Mutating a minibinder against a bacterial NIPSNAP domain-containing protein

The target was a bacterial NIPSNAP domain-containing protein: MRDMSPLRERYLGDSLPIRLGGLAANLRRIRSFAVHESGGEAVVSLIEECKYFIEWTASEAPIDTAAQLVDLQVQLARWQHNWARIWSDPIGRQRLAEHSLAWSDRVLGLSGLLPSQDLQGNRPQTT

The starting binder was: SEEEERAKEIVERLFKKKPKEFLLTEFIEEEIKSTPDPQDTLALLAKIVNKAGRGGKFKDDDDV

Predicted complex (target, then binder):
Amino acid sequence: MRDMSPLRERYLGDSLPIRLGGLAANLRRIRSFAVHESGGEAVVSLIEECKYFIEWTASEAPIDTAAQLVDLQVQLARWQHNWARIWSDPIGRQRLAEHSLAWSDRVLGLSGLLPSQDLQGNRPQTT
Amino acid sequence: SEEEERAKEIVERLFKKKPKEFLLTEFIEEEIKSTPDPQDTLALLAKIVNKAGRGGKFKDDDDV
């Protein structure tokens, strides 16, 4: 039950931008494994890890980011719920890989870690 | 957009009541299992918020 406690402590020790960067990295790793039929166990593990990262961070994020993280949490849960069907279907695996990469880019953009943050991380539409 | 604003309202209400053991993941999993479909994200989140508020509302001890 609390075997995730060391990971949680380390994750929460990082700033919000770095935590979101770590989430984005895991989402990219999901895509990398999902393009191989043999990568299913890794994808399942990474999905679970991403769900924990979101669980630990979403309520601390600005509301625009939090809403995106909750939307991602729903997607991850849908993948888990439908896992056997998705993974047995090559189209399903490809779709999961594509969505995971798209989420990775979106989360990375929300993080503010990119070198051109004025143009990518925090769009000038803030008021 | 109205959908984006509605999503933010739902998320704000979801996190307003944040007990130590609030597990967003478990609420989402329960709604996915009990919603035969379609799995519209906004509708699912609204149901989660409504269940959390209703449980506290019927038991005023849990009221915010």
């Amino acid at each position: 039950m609390r075997d995730m406690s060391p990971l949680r402590e380390r994750y929460l020790g990082d700033s919000l931008p770095i935590r979101l960067g770590g989430l984005a990295a895991n989402l990219r790793r999901i895509r990398s494994f999902a393009v191989h039929e043999s990568g299913g166990e890794a994808v399942v593990s990474l999905i679970e890890e991403c769900k924990y990262f979101i669980e630990w961070t979403a309520s601390e994020a600005p509301i625009d980011t939090a809403a995106q993280l909750v939307d991602l949490q729903v997607q991850l849960a849908r993948w888990q719920h439908n896992w056997a069907r998705i993974w047995s279907d090559p189209i399903g695996r490809q779709r999961l890989a594509e969505h995971s990469l798209a989420w990775s880019d979106r989360v990375l953009g929300l993080s503010g870690l990119l070198p051109s943050q004025d143009l990518q991380g925090n769009r000038p539409q803030t008021t | 957009s109205e959908e984006e604003e509605r999503a933010k309202e739902i998320v704000e209400r979801l996190f307003k009541k944040k007990p130590k053991e609030f597990l967003l993941t478990e609420f989402i999993e329960e709604e996915i299992k009990s919603t035969p479909d379609p799995q519209d994200t906004l509708a699912l989140l609204a149901k989660i918020v409504n269940k959390a508020g209703r449980g506290g509302k019927f038991k005023d001890d849990d009221d915010v």

All structures and binding effects here were inferred by computation, not observed in experiments.

1. The first candidate carried K8D/L24F/E29I/L45R. In the starting template, the binder's Lys8 and Glu29 formed salt bridges with target Asp64 and Lys51. Its Leu24 hydrogen-bonded through the backbone to target Glu55 and, like Leu45, lay against target Val70. With these mutations installed, the binder was predicted to be far inferior, and no reliable bound structure emerged. Losing both bridges and putting a charge beside a valine were plausible causes.

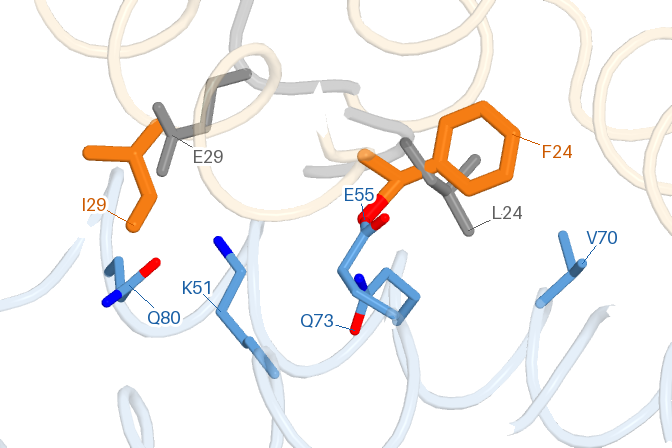
L24F/E29I, with old side chains in gray, new ones in orange, and target Lys51, Glu55, Val70, Gln73 and Gln80 in blue. The close-ups each come from a single predicted structure, whose polar contacts are dashed; the text goes by what most predictions agree on, which may be fewer bonds.

2. Next came F15L/F22Y/P38E/G53K. Binder Phe15 rested on target Ala58, Ser59 and Val70, Phe22 grazed target Glu55, and Pro38 and Gly53 had no steady contact. The computed binding call was a large gain, and this became the template. Leu15 and Tyr22 kept the same partners, while Glu38 added a backbone hydrogen bond to target Arg78. Binder Thr25 lost side-chain hydrogen bonds, and Glu12 left target Ile63. Replacing proline may have freed the loop to meet the arginine, though no mutation was tested alone.

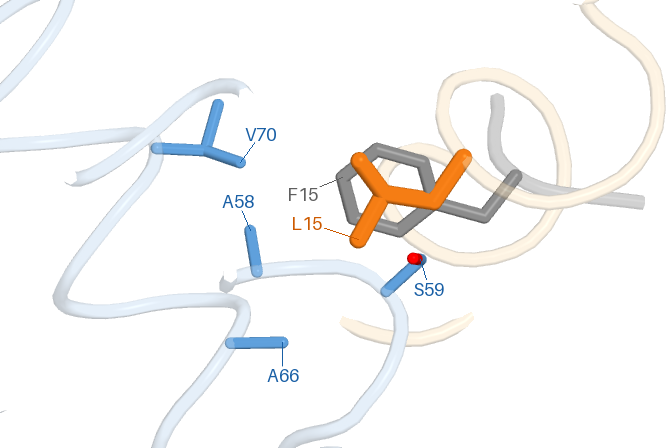
F15L beside target Ala58, Ser59, Ala66 and Val70.

3. V11F/K18N/L24R/E29R changed binder Val11, which sat on target Ala66, Ala67 and Val70, along with Lys18 and Leu24, near target Glu55, and Glu29, paired with target Lys51. As a result, predicted affinity decreased sharply. The binder could not be placed with confidence. Phenylalanine may have been too bulky, and the arginines probably suited neither the target's Val70 nor its positive Lys51.

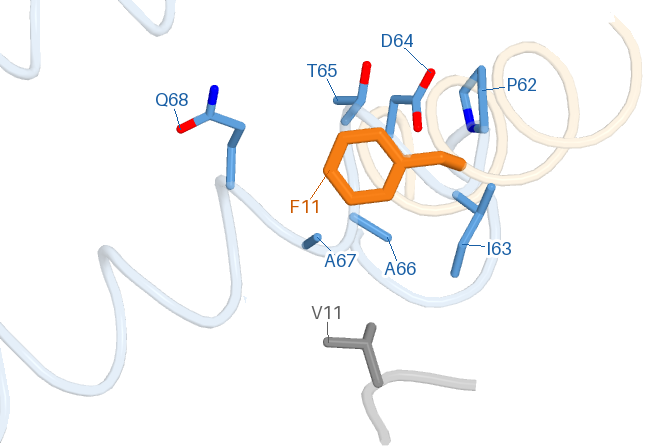
V11F laid onto the template's pose, with target residues Pro62 through Gln68.

4. K8H/V11P altered the binder's first helix, where Lys8 met target Ile63 and Asp64, and Val11 met target Ala66, Ala67 and Val70. The pair was expected to lower affinity greatly. No dependable complex formed, perhaps because proline, lacking a backbone amide hydrogen, disrupted the helix while histidine weakened the salt bridge.

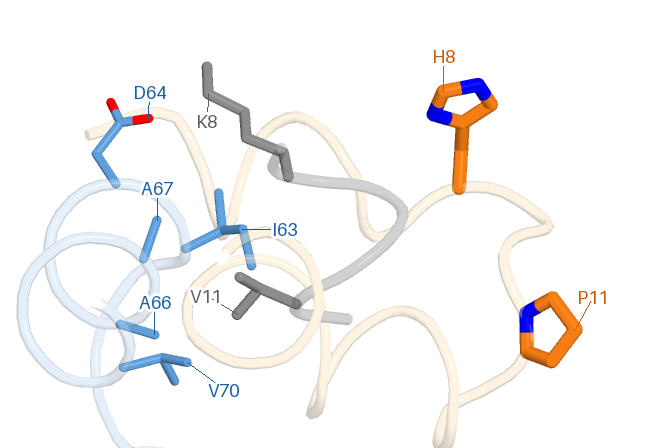
K8H/V11P laid onto the template's pose, with target Ile63, Asp64, Ala66, Ala67 and Val70.

5. L23V/K33A/E38D/Q39N replaced binder Leu23, lying against target Tyr52 and Glu55; Lys33, brushing target His81; and Glu38 and Gln39, both at target Arg78. The variant's modelled grip loosened greatly, leaving its position uncertain. Shorter side chains in two contacting loops might have disturbed both at once.

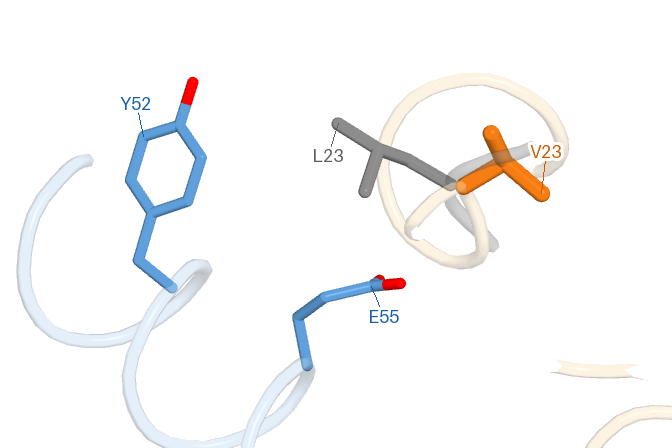
L23V with target Tyr52 and Glu55.

6. In Y22E/I32L/E38Y/L44F, the outgoing Tyr22 skimmed target Glu55, Ile32 lay on target Ala77, Arg78 and His81, Glu38 bonded to that arginine, and Leu44 covered target Val74. With this set installed, the binder was predicted to be much poorer. It had no trustworthy placement; charge repulsion near target Glu55 or reshaped hydrophobic packing could have been responsible.

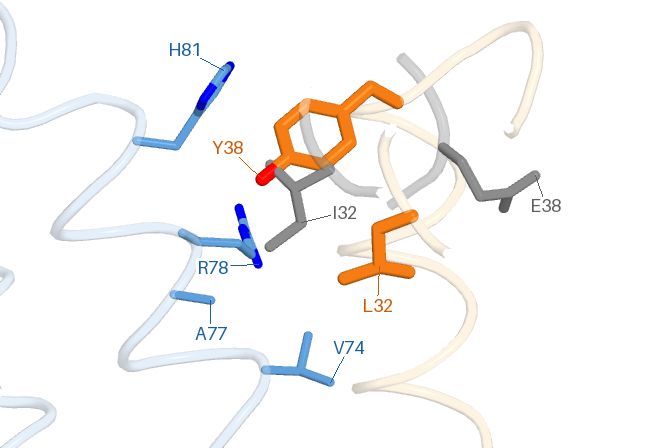
I32L/E38Y with target Val74, Ala77, Arg78 and His81.

7. E38D alone shortened the binder residue that made a backbone hydrogen bond with target Arg78. The computed call was a large loss, with no convincing bound arrangement. A backbone contact did not readily explain this, since even the charge was preserved. Aspartate may have favored another loop shape, and could also have accounted for candidate 5.

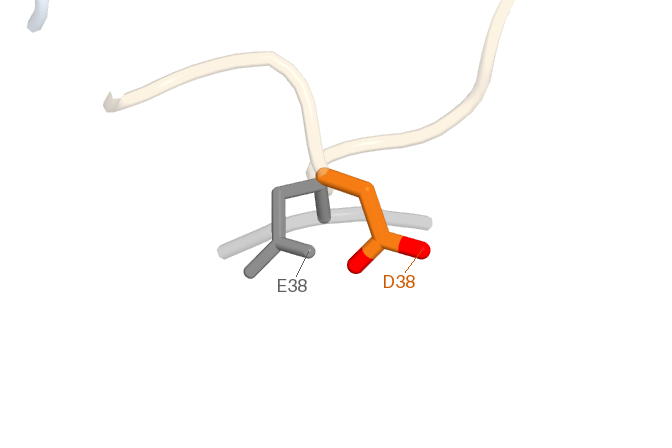
E38D, with no target residue near enough to be drawn.

8. A7F/G55A changed two binder residues with no lasting target contact, Ala7 in the first helix and Gly55 in the third. As a result, predicted affinity increased, and the candidate became the template. Phe7 now reached target Ala67 and Asp71, while Ala55 stayed off the interface. The ring probably extended the packed surface, although alanine might also have steadied its helix.

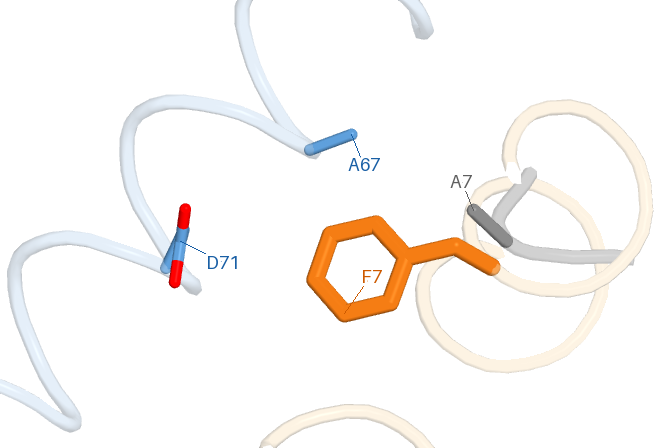
A7F with target Ala67 and Asp71.

9. L23V/I28F involved binder Leu23, against target Tyr52 and Glu55, and binder Ile28, against target Gln73 and Val74. These mutations were expected to lower affinity substantially. No credible complex was obtained. The ring may have crowded the target helix, but L23V had also appeared in candidate 5 and could have contributed.

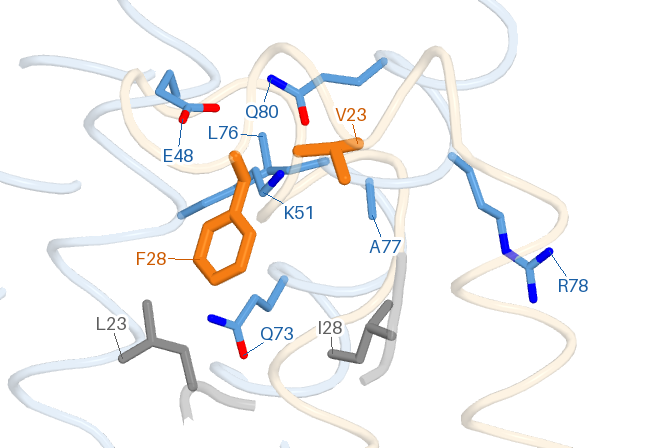
L23V/I28F laid onto the template's pose, with target residues including Lys51, Gln73, Leu76 and Ala77.

10. K18L replaced a binder loop lysine that only brushed target Glu55. The variant's modelled grip tightened, and it became the template. Leu18 itself made no steady contact. Instead, binder Leu15 gained packing on target Val70, and binder Thr25 left target Gln73 and took over target Tyr52 from binder Leu23. The benefit therefore seemed indirect, perhaps a resettling of the loop.

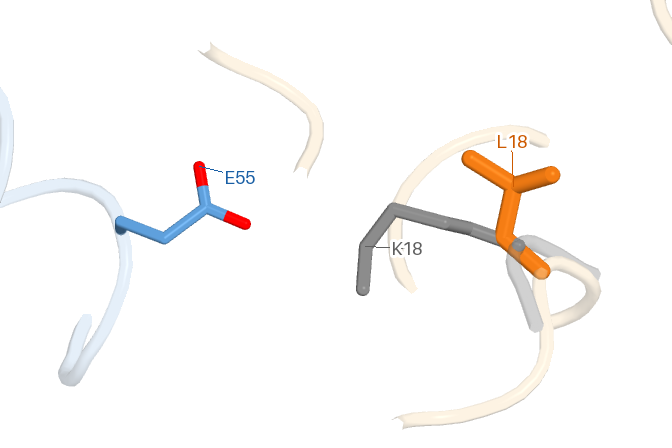
K18L with target Glu55.

11. K8A/L45A trimmed binder Lys8, which touched target Ile63 and bridged to target Asp64, and binder Leu45, which touched target Val70. With both alanines installed, the binder was predicted to be about equivalent, and the template stayed. Ala8 only skimmed target Ile63 and Ala67, and binder positions 45 and 15 both lost target Val70. The salt bridge and the Leu45 contact were apparently dispensable.

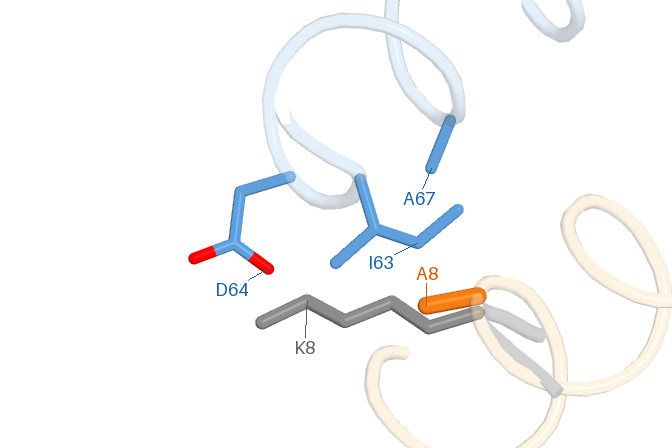
K8A with target Ile63, Asp64 and Ala67.

12. K16S/Y22N/I32V/D40W changed binder Lys16, Tyr22 and Asp40, which lightly touched target Ser59, Glu55 and Arg78 respectively, and Ile32, seated on target Ala77, Arg78 and His81. The computed call was a large loss. Val32 kept its partners, Asn22 met target Tyr52, and Ser16 and Trp40 had no steady contact. Binder Thr25 and Asp37 gained hydrogen bonds, but Leu23 and Leu24 lost their packing on target Glu55 and Val70. The new bonds seemingly could not make up for that packing.

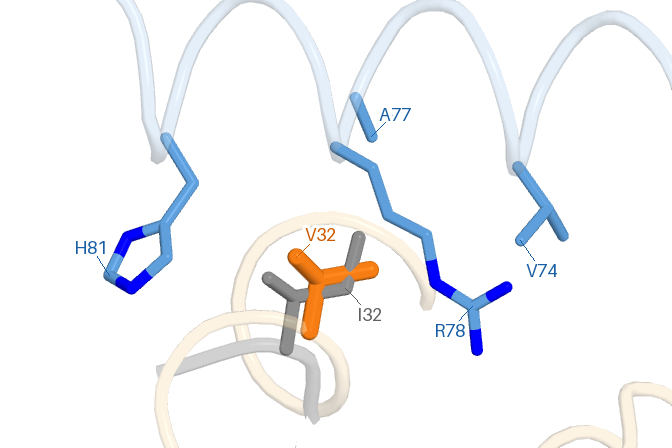
I32V with target Val74, Ala77, Arg78 and His81.

13. F7L/V11M/Q39L/L44A altered binder Phe7 and Val11, which shared target Ala67; Gln39, with a backbone hydrogen bond to target Arg78; and Leu44, on target Val74. As a result, predicted affinity fell steeply, and the binding mode was unresolved. Smaller residues at binder positions 7 and 44 probably gave up hydrophobic contact, while methionine may have been too long for position 11.

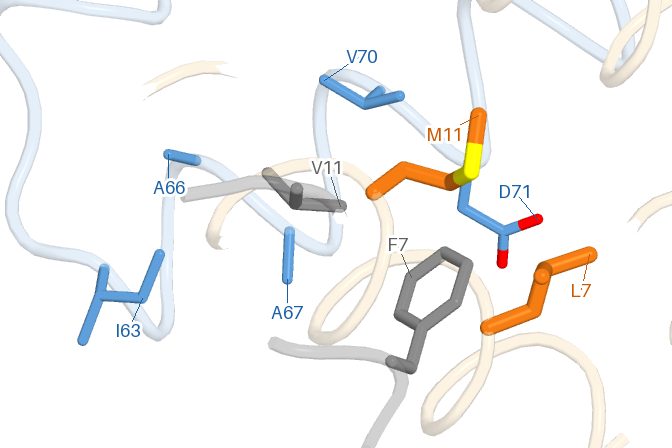
F7L/V11M laid onto the template's pose, with target Ile63, Ala66, Ala67, Val70 and Asp71.

14. L15F/L23D/T25S/E29L replaced binder Leu15, on target Ala58, Ser59 and Val70; Leu23, on target Glu55; Thr25, at target Tyr52 and Glu55; and Glu29, bridged to target Lys51. The set was expected to lower affinity greatly. Phe15 kept the same neighbors and Ser25 still bonded to target Glu55, but Asp23 put a negative charge beside that glutamate, and Leu29 lost the salt bridge. Those electrostatic changes offered the likeliest explanation.

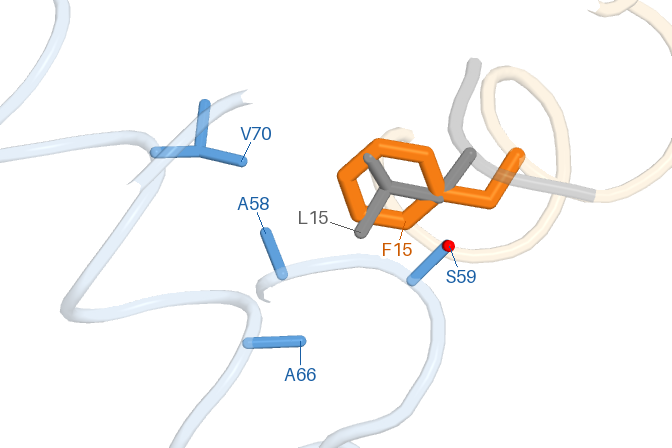
L15F with target Ala58, Ser59, Ala66 and Val70.

15. E12D shortened an acidic residue of the binder's first helix that leaned on target Ile63. The modelled grip neither tightened nor loosened appreciably, so the template was kept. Asp12 made the same contact, suggesting that the extra length mattered little here.

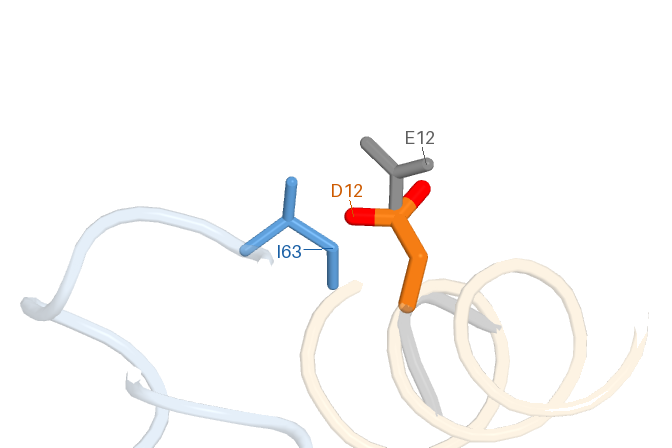
E12D with target Ile63.

16. F7Y/V11I/K16T/I28T changed binder Phe7, on target Ala67 and Asp71; Val11, on target Ala66, Ala67 and Val70; Lys16, grazing target Ser59; and Ile28, on target Gln73 and Val74. With these installed, the binder was predicted to be far inferior and found no reliable seat. Even one added carbon may have crowded position 11, or polar threonine may have been a poor partner for target Val74.

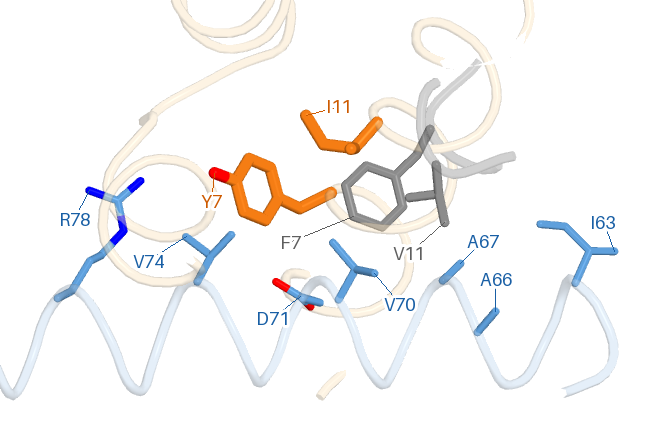
F7Y/V11I laid onto the template's pose, with target residues including Ala66, Ala67, Val70 and Asp71.

17. F7A/L15F/L18P/E29D reverted binder Phe7, on target Ala67 and Asp71, and Leu15, on target Ala58, Ser59 and Val70. It also changed the non-contacting Leu18 and shortened Glu29, the partner of target Lys51. The computed call was a large loss, without a well-defined complex. Undoing parts of two earlier gains and constraining the loop with proline could each have contributed.

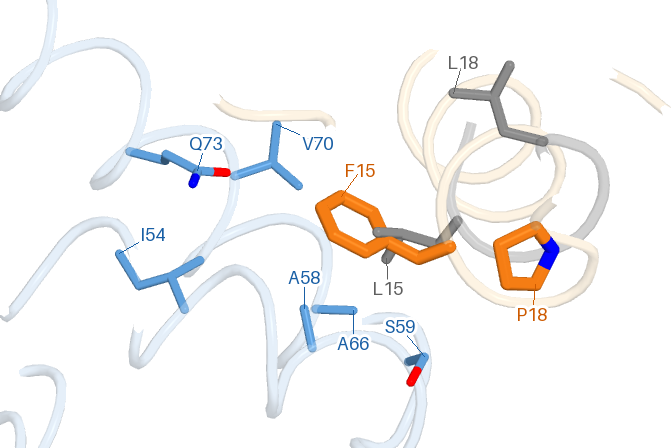
L15F/L18P with target Ile54, Ala58, Ser59, Ala66, Val70 and Gln73.

18. F27L replaced a ring in the binder's second helix that had no steady target contact. Predicted affinity held, and the template was unchanged. Leu27 also stayed off the interface, while binder Thr25 gained packing on target Gln73. Either hydrophobic side chain apparently served.

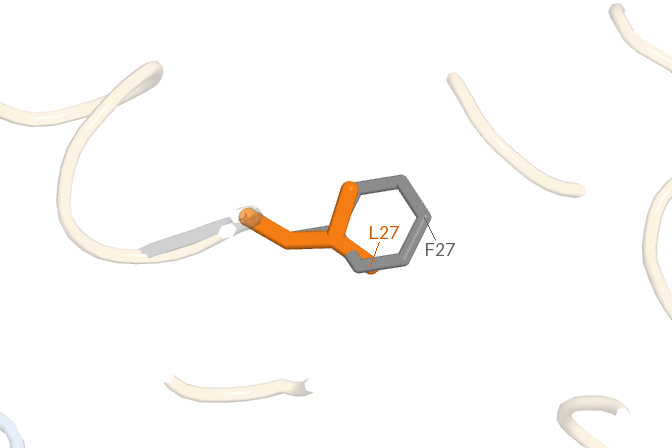
F27L, with no target residue within drawing range.

19. E29D shortened binder Glu29, which lay against target Lys51 and formed a salt bridge with it, close to the like charge of target Glu48. The mutation was expected to leave affinity essentially intact and was not carried forward. Asp29 kept the bridge but lost both the packing and the nearby like charge, changes that may have offset each other. This suggested that candidate 17 had suffered from its other mutations.

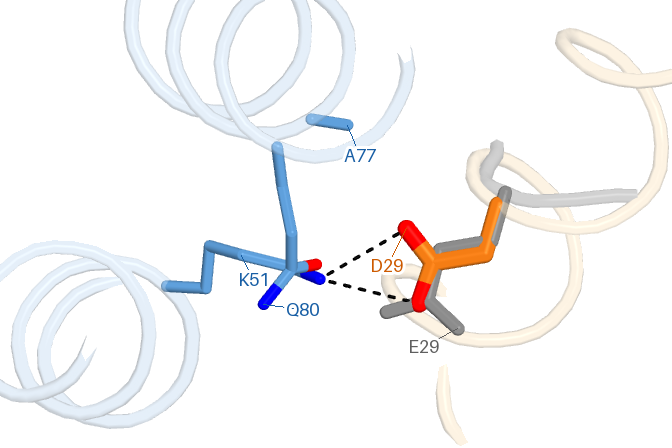
E29D with target Lys51, Ala77 and Gln80.

The best design overall was candidate 10, carrying A7F/F15L/K18L/F22Y/P38E/G53K/G55A. It had a confidently modelled interface and was predicted to bind far better than the start.

Its sequence was: SEEEERFKEIVERLLKKLPKEYLLTEFIEEEIKSTPDEQDTLALLAKIVNKAKRAGKFKDDDDV

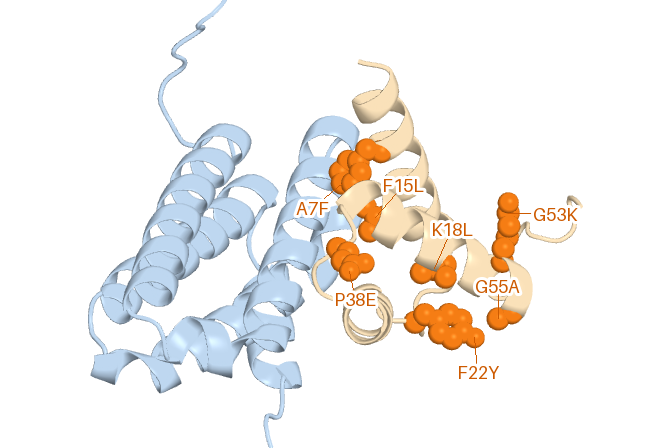
The whole final complex, with the target in pale blue, the binder in pale orange and side chains that differ from the start as orange spheres.

The predictions favored hydrophobic coverage of the target helix running through Ala67, Val70, Val74 and Ala77. The binder's first helix supplied an aromatic ring at position 7, a compact valine at 11 and leucine at 15, and its Leu24, Ile28, Ile32 and Leu44 continued that surface. Every candidate that changed binder position 11, 24, 28, 32 or 44 fared far worse, though always with other mutations present.

Around that core, the predictions favored binder backbone hydrogen bonds from Leu24 and Thr25 to target Glu55, leucine at binder position 23, and an acid of either length at binder position 29 facing target Lys51. The clearest single-mutation preferences lay in the binder's loops: leucine over lysine at 18, and glutamate over aspartate at 38, beside the Gln39 that made the final backbone hydrogen bond with target Arg78. Binder positions 8, 12, 27 and 45 tolerated some smaller side chains. The predictions argued against aspartate at binder position 38 and, less directly, against proline in the first helix, added bulk at 11 or 28, charged side chains facing target Val70, and acids beside target Glu55.